The target is a DUF2470 domain-containing protein from Actinomycetes.

Target sequence: MPFDDATCDAVLAHMNDGHRDDSLRIVQAHGHPGATEAEMTGLDEHGGTWHVTEGTAEATLRVGWPDAPVTERAGLRAAVVALHDEAVRRLEAPQDHR

Starting minibinder: GLLEAFRAEFERRADALTTLERPEFERRAPEVFREFARRFAEAGAPRSARIQLRFFMRWVLADAGERQARLAAAR

In silico complex, binder last:
Amino acid sequence: MPFDDATCDAVLAHMNDGHRDDSLRIVQAHGHPGATEAEMTGLDEHGGTWHVTEGTAEATLRVGWPDAPVTERAGLRAAVVALHDEAVRRLEAPQDHR
Amino acid sequence: GLLEAFRAEFERRADALTTLERPEFERRAPEVFREFARRFAEAGAPRSARIQLRFFMRWVLADAGERQARLAAAR
Repeated sequence: MPFDDATCDAVLAHMNDGHRDDSLRIVQAHGHPGATEAEMTGLDEHGGTWHVTEGTAEATLRVGWPDAPVTERAGLRAAVVALHDEAVRRLEAPQDHR
Repeated sequence: GLLEAFRAEFERRADALTTLERPEFERRAPEVFREFARRFAEAGAPRSARIQLRFFMRWVLADAGERQARLAAAR
């Protein structure tokens, strides 16, 4: 883990404080299109981890960073933004196939 | 494109905020966020791009807030 606890805590707090819609987009684009809630619960140099809720069902989702490993604090922002940019693109598509 | 230009400008504006004392940073950061969100929408940015910009800007301000705190502690 190349990130100290304070860095990890700050990223997780930031994602979960007012960014619930953004985490929701990420998990919906990465295999949970019916998710109703998402909370970021962990991260490391390889990816992030989310707790996903769909109704009463729960799951843990791991998503790799697009350009892993991420070893610098500045790279974490770029990685999360990249995942979110892609999630937005995928969710804005009318459909994958008819 | 338009999103990339707004992102680059926002980073410069947020970096300029890091030299402020904490109370002024706290006051100015939301104002700059709202200014850019408004300008981006008025420029005709589609909904998806506006969502992308808002998420990016919140991250940039979080980073700037951490830098402001480090700079203030170093003074």

All structures and binding outcomes here are computed predictions, not laboratory measurements.

What happens when the binder's isoleucine 51 changes to phenylalanine and its valine 60 to isoleucine? Both sit on helix 3, resting against the target's Arg25 and Arg77, respectively. The variant scores far below the starting design. The larger side chains meet the same arginines, so the contacts don't explain the drop.

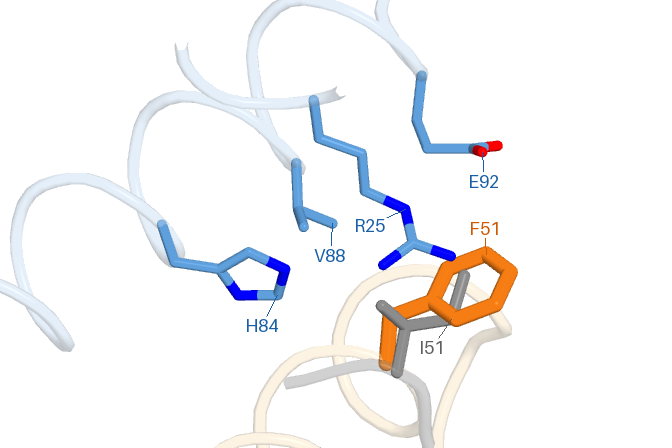
Isoleucine 51 to phenylalanine, with the old side chain in gray, the new one in orange, and target residues Arg25, His84, Val88 and Glu92 in blue. These views use one predicted model apiece and draw its polar contacts as dashes; the text follows the consensus of the predictions, so the two can differ.

How about arginine 7 to glutamate, together with arginine 70 to leucine? Arg7, on binder helix 1, forms a salt bridge with the target's Asp85, while Arg70, on helix 3, has no lasting target contact. Predicted binding is far weaker, and the variant cannot be placed reliably on the target. Glutamate may repel Asp85, though the two mutations aren't separated here.

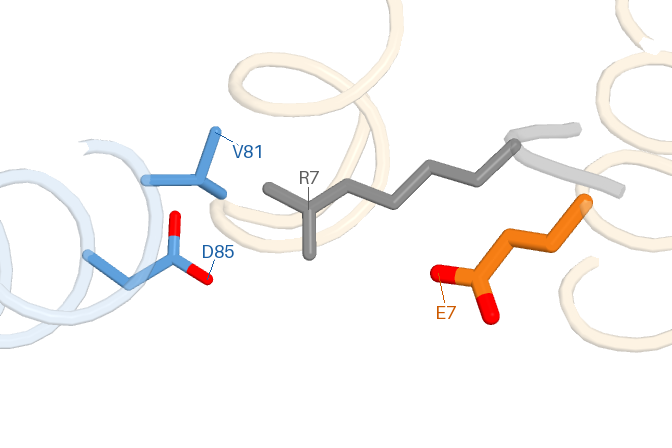
Arginine 7 to glutamate, overlaid on the earlier design's pose near target residues Val81 and Asp85.

What does arginine 7 to isoleucine do by itself? It replaces Asp85's salt-bridge partner with an uncharged side chain. This variant greatly underperforms the starting design in silico. Its position on the target is uncertain, but the result suggests that losing the bridge is costly even without added repulsion.

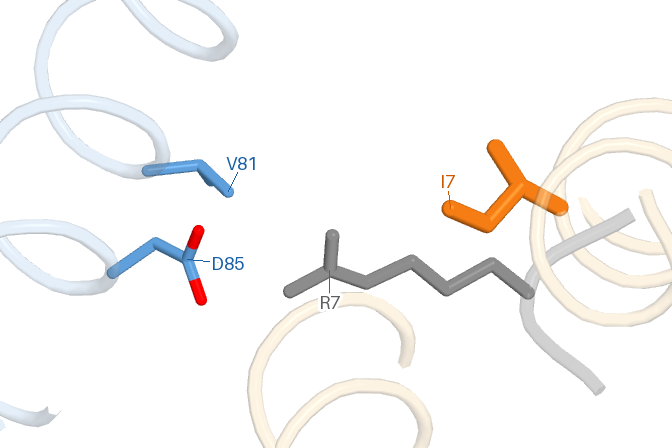
Arginine 7 to isoleucine, beside target residues Val81 and Asp85.

What comes of pairing arginine 47 to methionine with phenylalanine 55 to leucine? On helix 3, Arg47 forms a salt bridge with the target's Glu92, and Phe55 nestles among target residues Met15, Asp22, Val80, Val81 and His84. The pair is expected to reduce affinity sharply. No dependable binding arrangement emerges. A shorter, branched leucine may fill the ring's space poorly, but its effect isn't isolated.

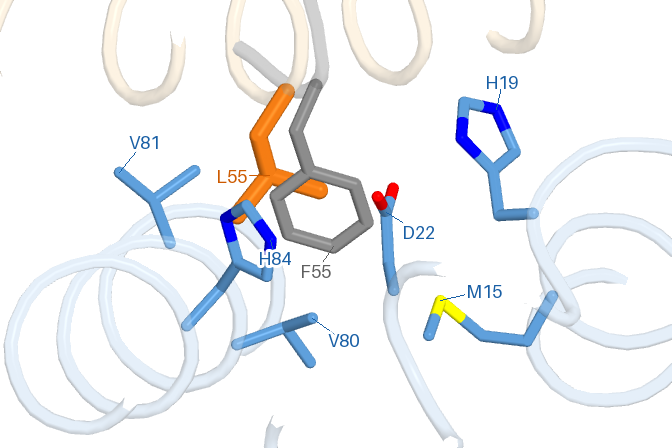
Phenylalanine 55 to leucine, among target residues Met15, His19, Asp22, Val80, Val81 and His84.

How does glutamine 52 to glutamate fare? Gln52, on helix 3, hydrogen-bonds to the backbone of the target's Asp85 and lies against that residue and Val88. The variant scores below the starting design. Glu52 keeps both neighbors and gains a salt bridge to the target's Arg89, but the hydrogen bond disappears, as does the contact between binder Trp59 and target Val81. Losing a hydrogen-bond donor and putting negative charge beside Asp85 probably outweigh the new bridge.

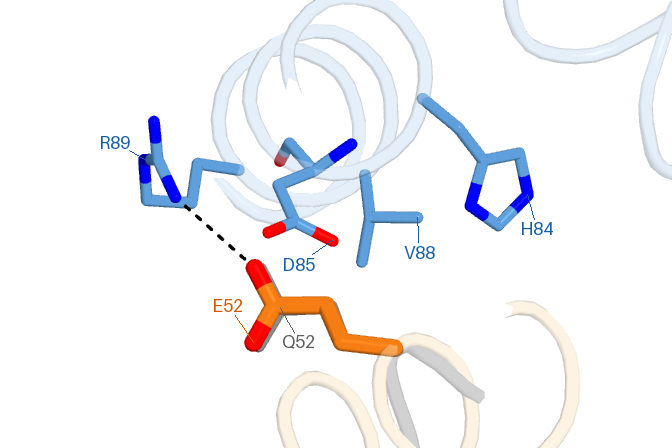
Glutamine 52 to glutamate, with target residues His84, Asp85, Val88 and Arg89.

And glutamate 66 to tryptophan? Glu66 lies farther along helix 3, in a salt bridge with the target's Arg73. Predicted binding is about the same, so the starting design stays. Trp66 leans on the target's Ala10 and Arg73, and this packing may roughly repay the lost charge pairing.

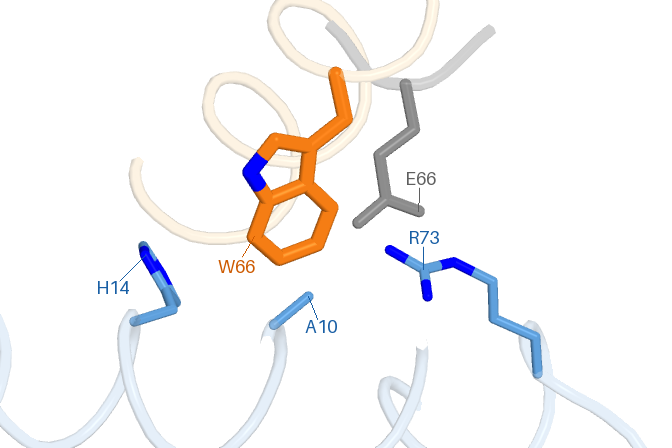
Glutamate 66 to tryptophan, near target residues Ala10, His14 and Arg73.

What if glutamate 11 and alanine 62 both change to arginine? Glu11, on helix 1, forms a salt bridge with the target's Arg77, and Ala62, on helix 3, just grazes the target's His14. The result falls far below the starting design in silico, with no clear docking position. Arg11 could repel Arg77, and Arg62 could be a poor match for its surroundings. Either or both may be responsible.

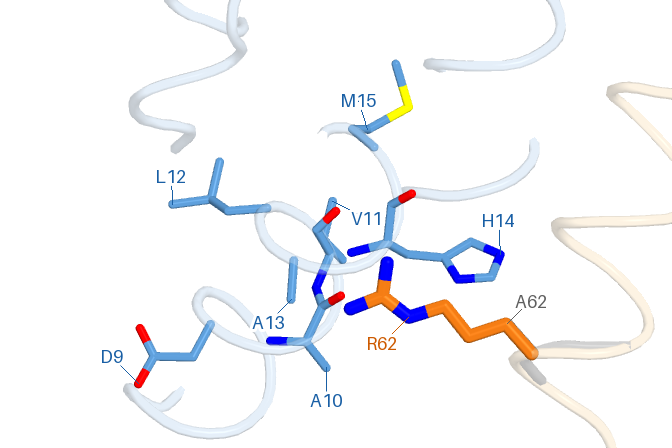
Alanine 62 to arginine, overlaid on the earlier design's pose beside target residues Asp9 through Met15.

What is the effect of glutamine 52 to tyrosine plus alanine 62 to serine? Gln52 supplies the hydrogen bond to the target's Asp85 backbone, while Ala62 only brushes His14. This variant is predicted to bind much more weakly than the starting design. Its contacts can't be assigned with confidence. Bulky tyrosine may be unable to reproduce glutamine's hydrogen bond, though serine could contribute too.

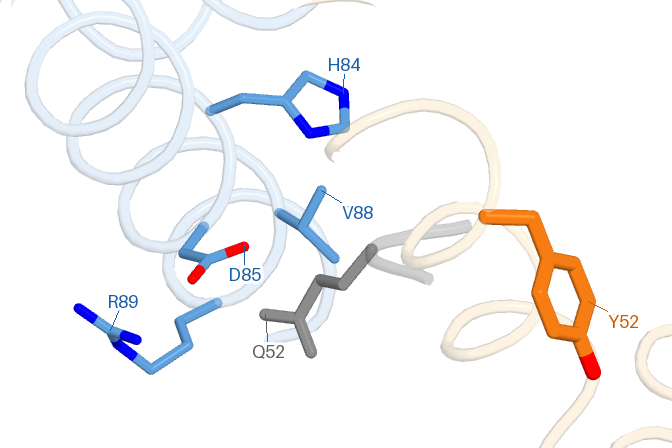
Glutamine 52 to tyrosine, overlaid on the earlier design's pose with target residues His84, Asp85, Val88 and Arg89.

Where does serine 48 to leucine land? Ser48 sits early in helix 3, against the target's Glu92. The variant underperforms the starting design in silico. Leu48 touches the target's Val88 as well as Glu92, but binder Trp59 loses contact with target Val81. The extra bulk might nudge the helix, although the contacts offer no firm explanation.

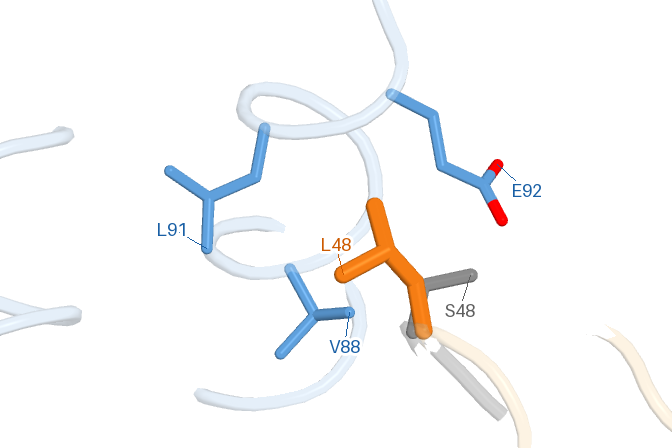
Serine 48 to leucine, near target residues Val88, Leu91 and Glu92.

What about arginine 7 to glutamine? This puts a neutral, polar side chain in place of the one that pairs with the target's Asp85. Expected affinity drops steeply, and the variant has no well-defined placement. With glutamate, isoleucine and glutamine variants all faring badly, position 7 probably needs arginine's positive charge and reach.

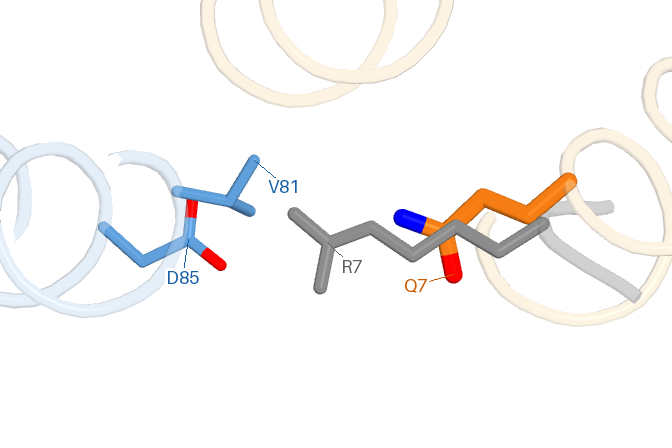
Arginine 7 to glutamine, beside target residues Val81 and Asp85.

How do arginine 47 to glutamate and phenylalanine 55 to methionine work together? Arg47 pairs with the target's Glu92, and Phe55 occupies the patch around its Met15, Val80 and Val81. The variant scores above the starting design and becomes the best design so far, carrying both mutations forward.

Glu47 has no stable target partner. Met55 keeps contact with Asp22, Val80, Val81 and His84 but not Met15, and binder Trp59 loses Val81. These losses don't explain the gain. They do suggest that the bridge at position 47 is dispensable and that flexible methionine can fit the patch.

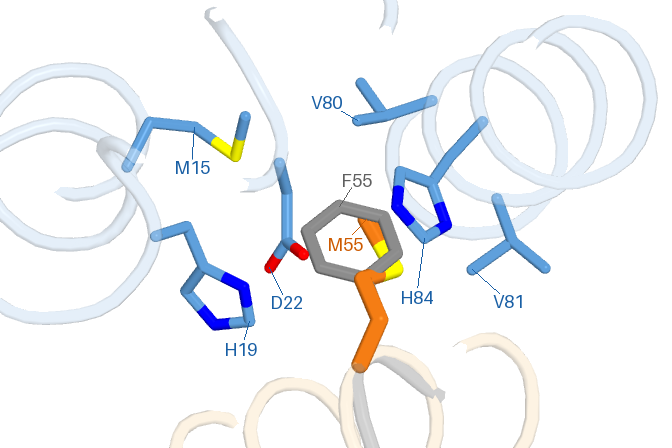
Phenylalanine 55 to methionine, among target residues Met15, His19, Asp22, Val80, Val81 and His84.

On this new background, what does phenylalanine 56 to isoleucine do? Phe56, on helix 3, rests against the target's Val81. Compared with the best design so far, predicted binding is far weaker. No trustworthy placement is available, but a shorter, branched side chain may fail to cover Val81 as the ring does.

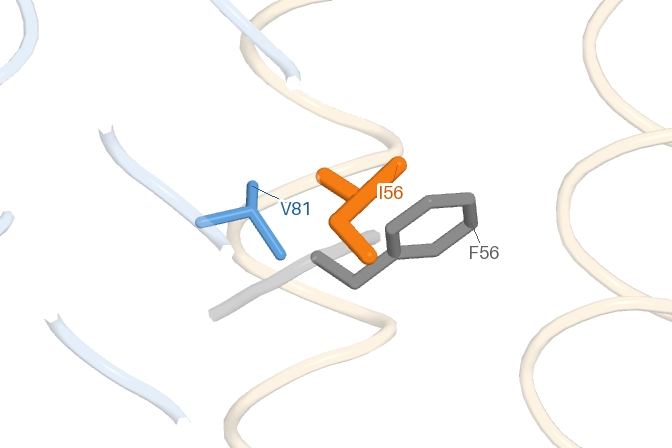
Phenylalanine 56 to isoleucine, next to target residue Val81.

What follows from changing methionine 55 back to phenylalanine, along with arginine 58 to histidine? Met55 touches the target's Asp22, Val80, Val81 and His84, and Arg58, a helical turn away, hydrogen-bonds to the backbone of the target's Gly18. The variant outperforms the best design so far in silico, and both mutations are kept alongside Glu47.

Phe55 adds contacts with the target's Met15 and His19, and His58 also settles against His19. Binder Trp59 regains Val81 while giving up Val80. Snugger packing by the two rings is a plausible reason, though neither mutation can take the credit alone.

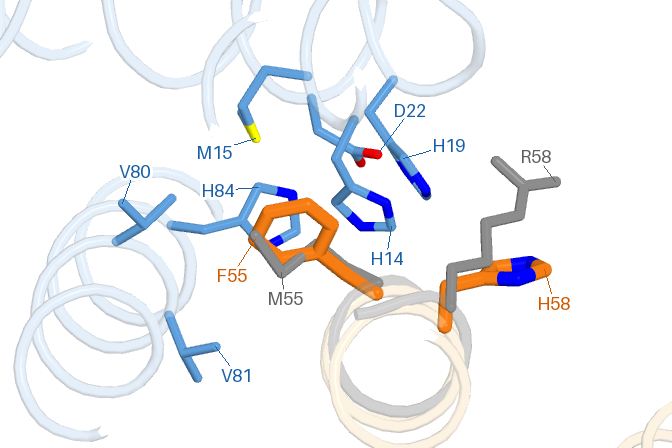
Methionine 55 to phenylalanine and arginine 58 to histidine, with target residues including Met15, His19, Val81 and His84.

What does alanine 62 to phenylalanine bring? Alanine's small methyl group makes only glancing contact with the target's His14. The mutation is expected to enhance affinity, and it joins the best design so far.

Phe62 lies across the target's Ala10, Val11 and His14. Nearby, binder Trp59 picks up target Leu76 and Val80, and binder Val60 gains contact with target Arg77. The ring probably covers a largely nonpolar surface that alanine leaves open, helping to seat the helix. Arginine and serine, tried here only alongside other mutations, would be less suited to that surface.

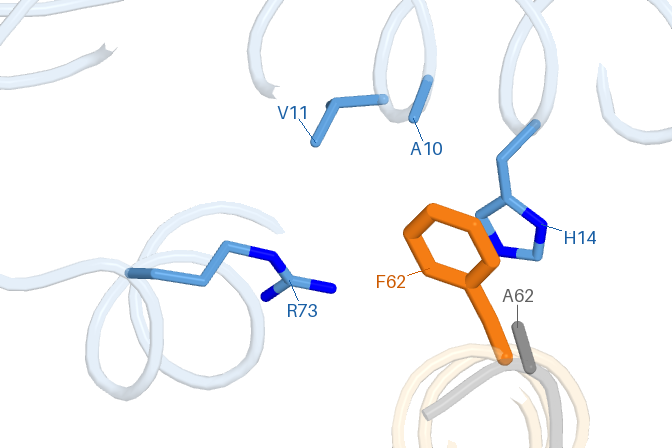
Alanine 62 to phenylalanine, with target residues Ala10, Val11, His14 and Arg73.

How does the design respond to valine 60 to phenylalanine and glutamate 66 to glutamine? Val60 touches the target's Arg77, and Glu66 forms the salt bridge with its Arg73. The variant scores below the best design so far.

Phe60 still meets Arg77, but Gln66 loses the bridge and only skims the target's Ala10. Elsewhere in the binder, Glu11 loses its bridge to Arg77, Arg67 comes close to that like-charged residue, and Trp59 leaves Leu76. Since tryptophan at position 66 is tolerated on an earlier background, disruption around Arg77 seems the likelier cause, though neither mutation is tested alone.

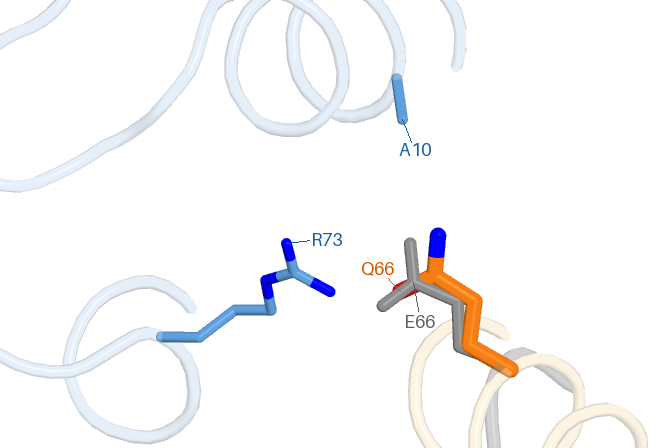
Glutamate 66 to glutamine, near target residues Ala10 and Arg73.

What happens with phenylalanine 55 to glutamine and histidine 58 to serine? Both rings touch the target's His19, and Phe55 also spans the patch around Met15 and Val80. This variant is predicted to bind far more weakly than the best design so far.

Gln55 retains only Asp22, Val81 and His84, and Ser58 hardly reaches the target's His14 and His19. The binder's Trp59, Phe62 and Asp63 also lose packing against Leu76, Val11 and Arg77, respectively. Together, the smaller polar side chains probably leave the center of the interface underfilled.

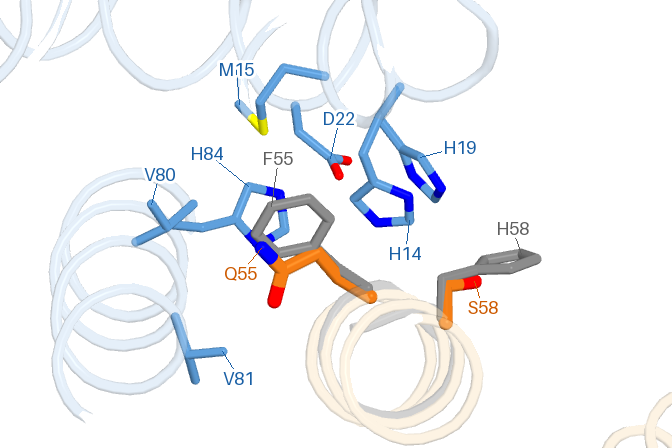
Phenylalanine 55 to glutamine and histidine 58 to serine, with target residues including His14, Met15, His19 and Val80.

The best design overall carries arginine 47 to glutamate, arginine 58 to histidine and alanine 62 to phenylalanine. It scores far above the starting design, and its interface is predicted with confidence.

Final sequence: GLLEAFRAEFERRADALTTLERPEFERRAPEVFREFARRFAEAGAPESARIQLRFFMHWVLFDAGERQARLAAAR

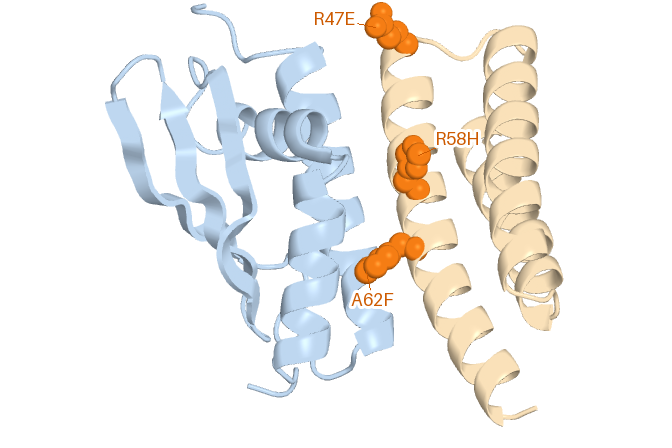
The final complex, with the target in pale blue, the binder in pale orange, and side chains that differ from the start as orange spheres.

For this target, the predictions favor a binder with an aromatic face on helix 3. Phe55, Phe56 and Trp59 cover the target surface around Met15, Val80 and Val81, His58 meets His19, and Phe62 extends the packing over Ala10, Val11 and His14. Phe62 has the clearest evidence of a gain, while Trp59's role rests on contacts alone. Methionine appears workable at position 55.

Around that core, the predictions favor matched polar partners: binder Arg7 for target Asp85, Gln52 for the Asp85 backbone, and acidic Glu11 and Asp63 for Arg77, with Asp63 also reaching Arg73. The salt bridges from binder positions 47 and 66 look optional. The changes to avoid are removing the positive charge at 7, placing an acid at 52, and using leucine at 48 or isoleucine at 56. Paired mutations also caution, less directly, against arginine at 11, extra bulk at 51, 52 or 60, leucine or glutamine at 55, serine at 58, and polar or charged side chains at 62.